# Fitting a minibinder to a hydrophobic patch on Gp10

A phenylalanine projects from a helix of the target, a viral baseplate structural protein Gp10 C-terminal domain-containing protein. Around it lies a largely nonpolar surface, which a 70-residue helical minibinder covers. The structures and binding outcomes here are all predictions, with no affinity measurements to back them.

Target sequence: MVSYLDKAGLQHVIKKFRDTFYPVGSIFISTNSTSPAKLIGGTWTKFSQGRTLVGASDTDSDFAIGKTGGEKTHTLSIAEMPAHRHGLHVGYKSSGDGDLNYDILWFTHPDPGKAWWNDFRHINEVGGSKPHNNLPPYISVYIWQRIS

Starting binder: SGDTPKEAALRGIVQEIAESKLGKFILKKLGLGIDSYVEAYMADYKADPGPITPDTVFDRMRKVMRLMLQ

Predicted starting complex, target first:
Amino acid sequence: MVSYLDKAGLQHVIKKFRDTFYPVGSIFISTNSTSPAKLIGGTWTKFSQGRTLVGASDTDSDFAIGKTGGEKTHTLSIAEMPAHRHGLHVGYKSSGDGDLNYDILWFTHPDPGKAWWNDFRHINEVGGSKPHNNLPPYISVYIWQRIS
Amino acid sequence: SGDTPKEAALRGIVQEIAESKLGKFILKKLGLGIDSYVEAYMADYKADPGPITPDTVFDRMRKVMRLMLQ
């Protein structure tokens, strides 16, 4: 006697197809906002919202499965700049009294009789310390993960 | 020619699964027509009959999908 599949038996076959074609952990990518659960079944949640997918690594903990990182904008710190310096070319001249003098950079106090004071003269600062864009050109799609 | 009562019952089962929301979705993705798939399933069953259980129906459905896609 053929044993007919009851409702539970049919649901069992459908579940086996779902689990075979879309196992738990599967990713579904679409421009349609409708959850894949409507056609595939199972429980799906939105995944990677506002993030770029990167291949997981078994050997680099920065890319362990589920790890997140990166930033949309970045502000350079001084530690991130290349080491550099600025040279100044300075002139000199000989004095008329027979002694050699060198013209050097002077910081002369504007008031007579006042002592020199230690006032730093700087090469003017440039830059506003603002964050720059850190995103490539991108296009957003819906990404879903099957959780059950 | 024609189906035995057991084969007719099996055809009905396979048809119902193929016409489910998931069945339609899978077959459409594979580029397979429902009617041609059901006939291929039944031809495979008739050539090598066996028990009819949820697991054996699933296994043969998967096998027939694979054979039709080769």

In the starting model, binder helix 1 lays A9, I13 and I17 along target Y4, L5, L10 and V13. Binder L22 and I26 in helix 2 join F58, M61 and M65 in helix 4 around target F17. Every change is to the binder, and each candidate is compared with the baseline, the best design so far.

## I17→M + P54→Y

I17→M + P54→Y is predicted to be strongly deleterious. In the baseline, binder I17 rests against target L10 and V13, while P54 in helix 4 fits against target L5, G9 and H12. The candidate cannot be placed reliably on the target. Tyrosine may be too bulky for the proline's niche, though either change could be responsible.

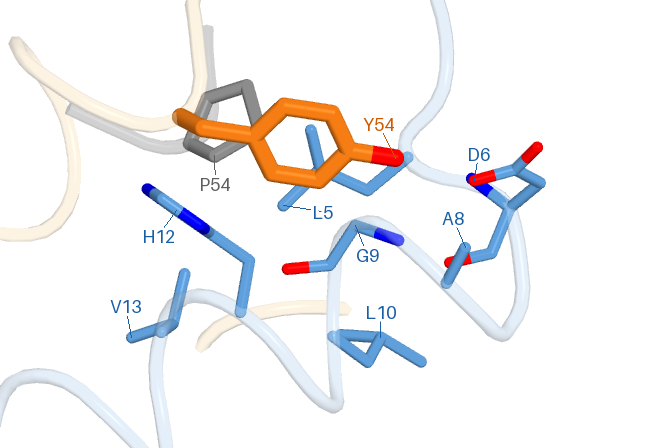
P54→Y is overlaid on the earlier design's pose near target L5, G9 and H12, with the old side chain gray, the new one orange and target residues blue. Here and below, any dashes link polar atoms that lie close in one sampled model; a bond that most other predictions lack is treated as absent in the text.

## K6→L + E7→L

Predicted binding is sharply reduced by K6→L + E7→L. Neither charged residue of helix 1 holds a consistent target contact, yet with two leucines no dependable binding mode emerges. The contacts do not explain this loss.

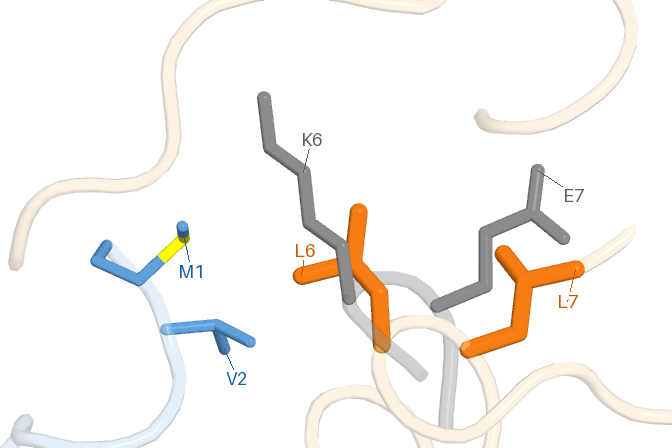
K6→L + E7→L is shown with target M1 and V2.

## I13→L + L22→Y + F25→H

I13→L + L22→Y + F25→H gives a large predicted loss. Binder I13 originally meets target L5, L22 nestles among target I14, F17, R18 and I40, and F25 covers target Y22, L39 and I40. The candidate's placement is uncertain. More polar rings plausibly suit this greasy patch poorly, but the three effects cannot be separated.

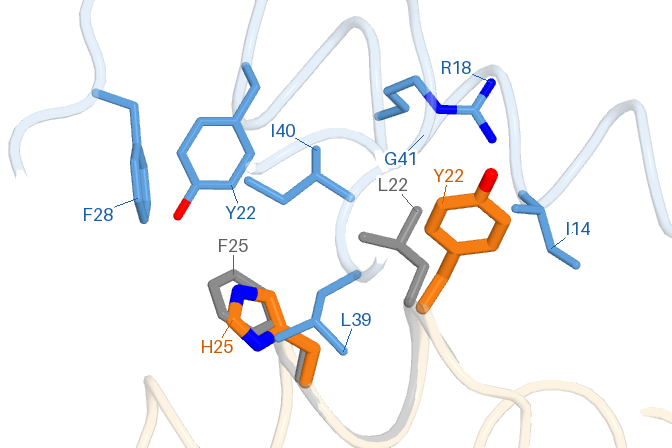
L22→Y + F25→H is superimposed on the earlier pose, near target I14, R18, Y22, L39 and I40.

## M61→R

M61→R is predicted to destabilize the complex severely. The binder's methionine lies against target F17, whereas arginine leaves no convincing docked arrangement. A likely reason is the cost of burying a charge among nonpolar side chains.

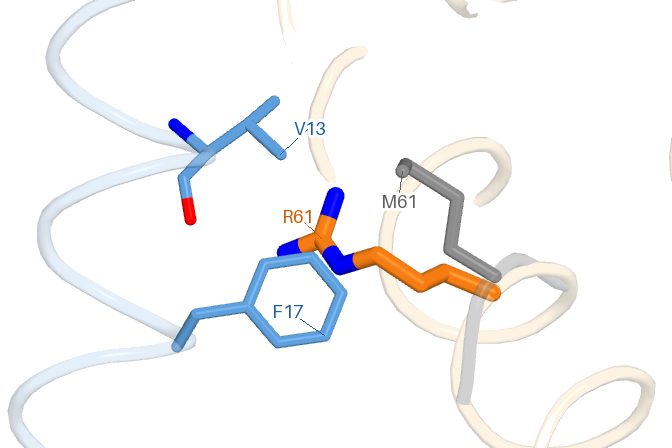
M61→R is laid onto the earlier pose beside target V13 and F17.

## K6→M

K6→M is predicted to be very harmful. Binder K6 has no persistent partner on the target, but methionine here is enough to leave the binding mode unresolved. Again, the contacts offer no explanation.

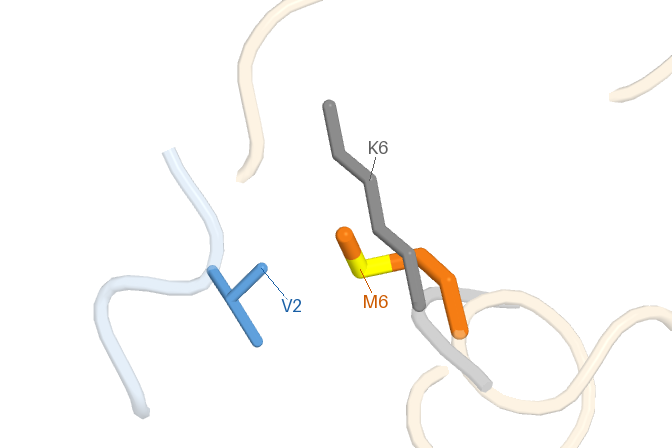
K6→M appears next to target V2.

## K28→A

K28→A is predicted to be neutral. Neither lysine nor alanine at this helix 2 position steadily touches the target, so the long side chain appears dispensable. The starting design remains the baseline.

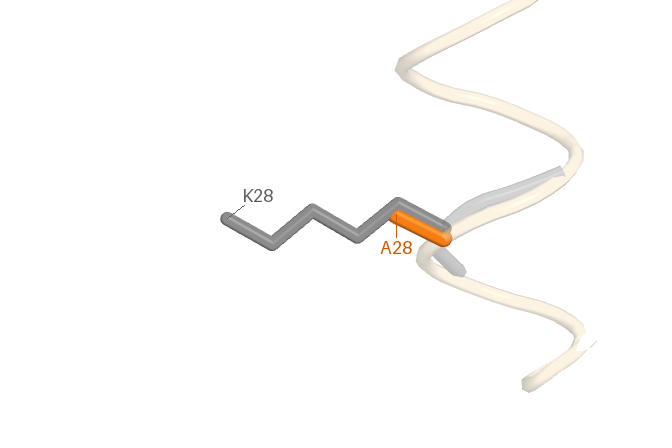
K28→A is shown with no target residue near enough to draw.

## I26→E + F58→I

A large predicted loss follows I26→E + F58→I. In the baseline, binder I26 contacts target F17 and F21, and binder F58 lies across target K16, F17 and T20. No reliable complex is modelled afterward. A carboxylate beside aromatic rings may be costly, as may trading a broad ring for a smaller, branched side chain.

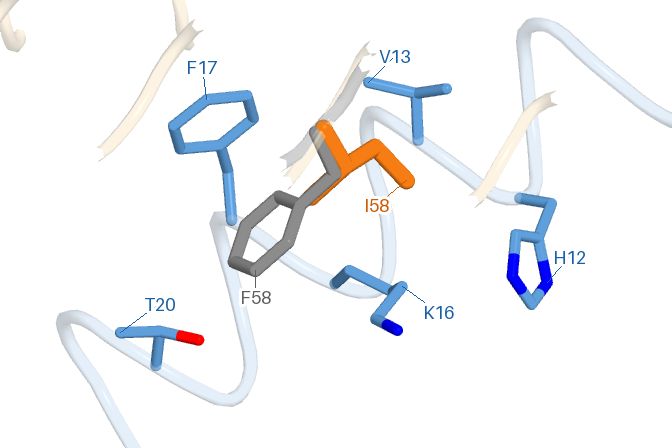
F58→I is overlaid on the earlier pose near target K16, F17 and T20.

## F58→W

F58→W is predicted to be beneficial and is carried forward. Tryptophan keeps the contacts with target K16, F17 and T20 and also reaches target V13, suggesting that its larger ring covers the helix more fully. Binder I17, I26 and M65 gain contacts with target F17, Y22 and F21, respectively, although binder M61 loses target F17.

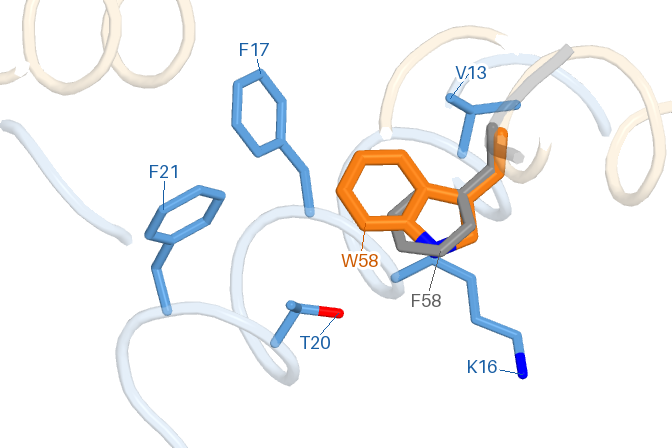
F58→W is shown among target V13, K16, F17, T20 and F21.

## A9→S + K21→T

Predicted binding is improved by A9→S + K21→T, and both changes enter the baseline. Serine sits against target Y4, as alanine does. In helix 2, binder K21 only grazes target K38 and L39, while threonine settles against L39. That closer fit may outweigh a lost backbone hydrogen bond between binder L22 and target L39, though this candidate does not separate the two changes.

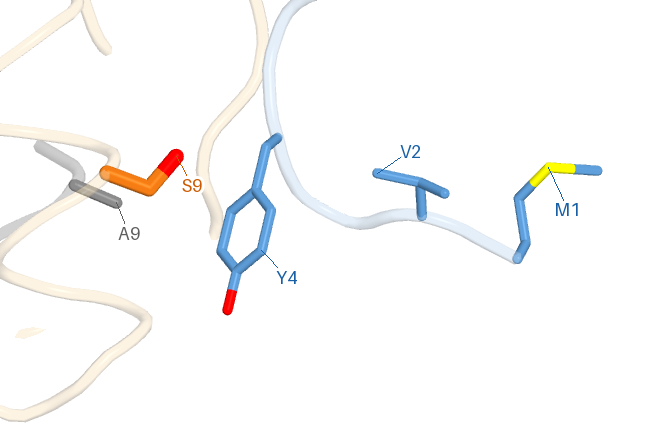
A9→S appears with target M1, V2 and Y4.

## R62→M

R62→M is predicted to be harmful. The helix 4 arginine has no regular target contact, while methionine reaches target F21 and binder M61 regains target F17. However, binder V57 and W58 both lose target V13. New packing on one side seems to come at the expense of the other.

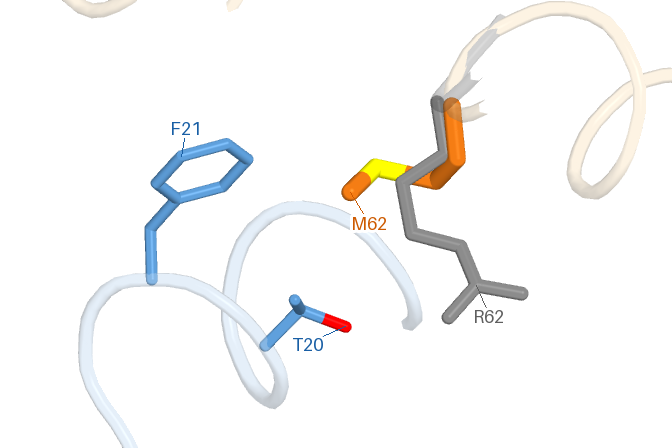
R62→M is shown beside target T20 and F21.

## D55→Y + M61→L

D55→Y + M61→L is predicted to destabilize the complex greatly. Binder D55 forms a salt bridge with target K16, which tyrosine exchanges for packing against target H12. At binder position 61, both side chains merely brush target V13 and F17. Binder V57 and W58 also lose target V13. The missing charge pair is a plausible cause, but is not tested alone.

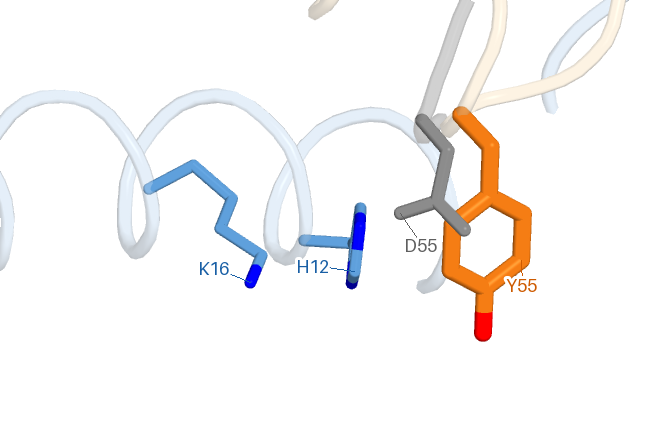
D55→Y appears with target H12 and K16.

## K6→L + I17→V

K6→L + I17→V brings a predicted loss. In this baseline, binder K6 leans on target Y4, a contact leucine does not maintain. Valine at binder position 17 keeps target V13 and F17 but no longer reaches L10, and binder L22 loses target I14. Sparser packing from either change could account for the result.

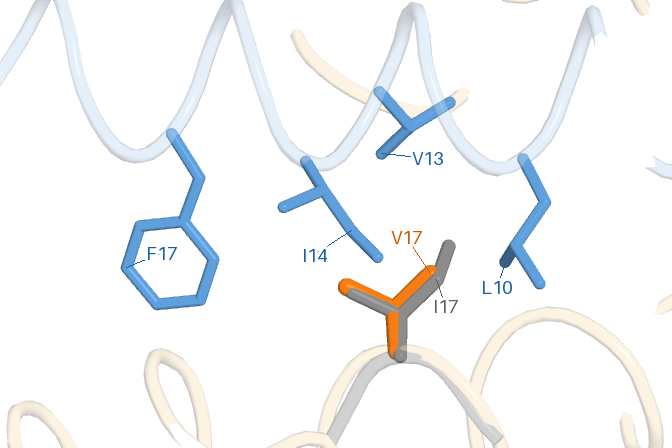
I17→V is shown against target L10, V13, I14 and F17.

## G23→L + W58→F + R62→M

G23→L + W58→F + R62→M is predicted to stabilize the complex and becomes the baseline. In helix 2, leucine packs against target F17, which glycine hardly reaches. The restored binder F58 keeps target V13, K16 and F17 but gives up T20. Binder M62, unlike the arginine, engages target F17 and F21.

Elsewhere, binder S20 gains target I14 and binder M61 regains target F17, while binder I17 and I26 lose that ring and I26 also loses target Y22. Since R62→M alone is a predicted loss, context seems to matter. Perhaps the smaller ring at position 58 accommodates methionine better, or the new leucine supplies the gain.

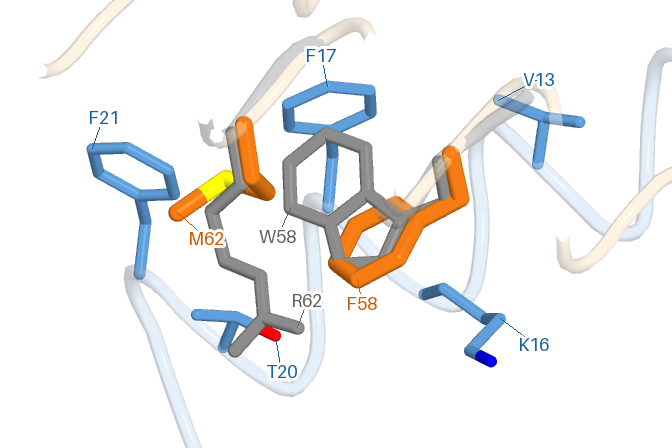
W58→F + R62→M is shown with target V13, K16, F17, T20 and F21.

## K6→L + P54→A + F58→D

K6→L + P54→A + F58→D is predicted to be highly deleterious. Binder K6 has no lasting contact in this baseline, but P54 meets target L5, G9 and H12, and F58 meets target V13, K16 and F17. The candidate finds no trustworthy orientation. Replacing a central ring with a small, charged group probably hurts, although the other changes may contribute.

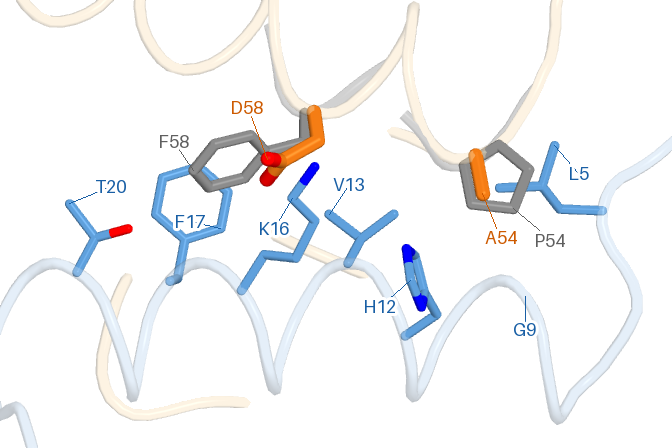
P54→A + F58→D is laid onto the earlier pose near target L5, G9, H12, V13, K16 and F17.

## F25→L

With F25→L, predicted binding is essentially unchanged. Leucine only skims target Y22, L39 and I40, which phenylalanine covers. New contacts from binder L22 to target Y22 and from binder I26 to target F17 may compensate. The baseline keeps F25.

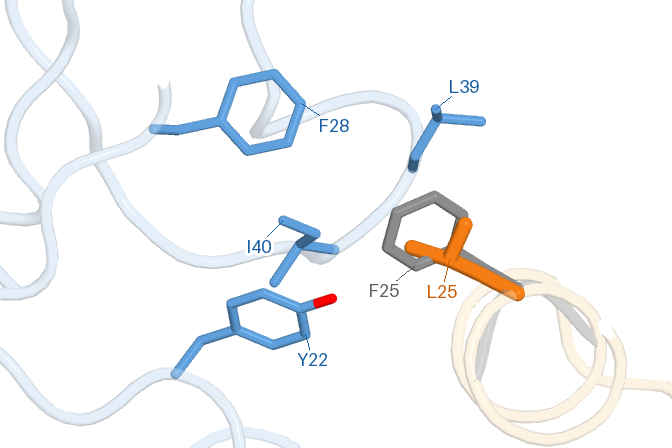
F25→L appears beside target Y22, F28, L39 and I40.

## S9→A + K29→Q

S9→A + K29→Q is predicted to be harmless, without improving on the baseline. Binder position 9 contacts target Y4 either way, and glutamine in helix 2 loses only the lysine's glancing touch on target Y22. This hints that K21→T matters more than A9→S in their shared predicted gain. Neither new change is kept.

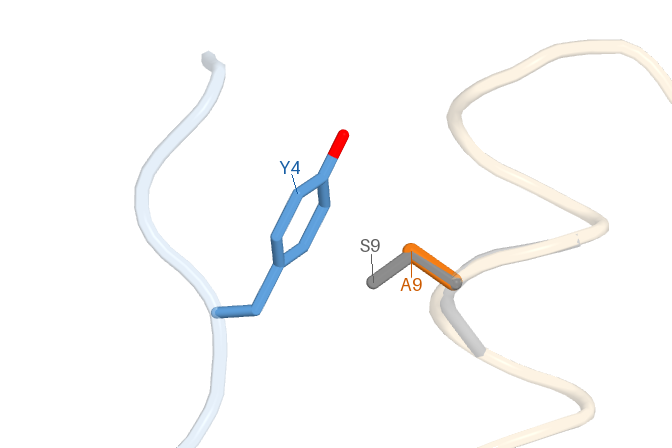
S9→A is shown next to target Y4.

## The final design: A9→S + K21→T + G23→L + R62→M

The best design overall is the candidate made by G23→L + W58→F + R62→M. Its predicted binding is greatly improved over the start, and its interface is modelled with confidence.

Final binder: SGDTPKEASLRGIVQEIAESTLLKFILKKLGLGIDSYVEAYMADYKADPGPITPDTVFDRMMKVMRLMLQ

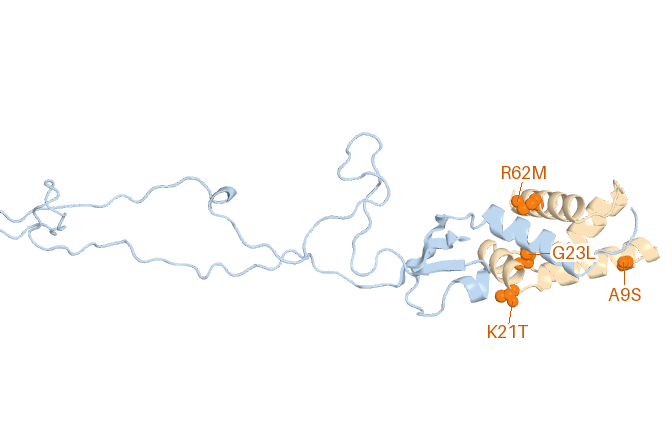
The whole final complex shows the target in pale blue and the binder in pale orange, with side chains that differ from the start as orange spheres.

## What this target wants from a binder

The predictions favor a nonpolar enclosure for target F17 and F21, built from binder L22, L23, I26, F58, M61, M62 and M65. Position 58 suits an aromatic ring, with the choice of phenylalanine or tryptophan apparently depending on its neighbors.

Around this core, the favored designs keep binder I17 long enough to reach target L10, a compact P54 against target G9, and an acidic D55 paired with target K16. Binder T21 fits against target L39. Position 9 accepts alanine or serine, and position 25 phenylalanine or leucine.

The predictions argue against arginine at binder position 61. Combined changes also caution against acids at 26 and 58, polar rings at 22 and 25, and tyrosine at 54 or 55. They favor retaining binder K6 as well: every candidate that replaces it shows a predicted loss, despite its limited contact with the target.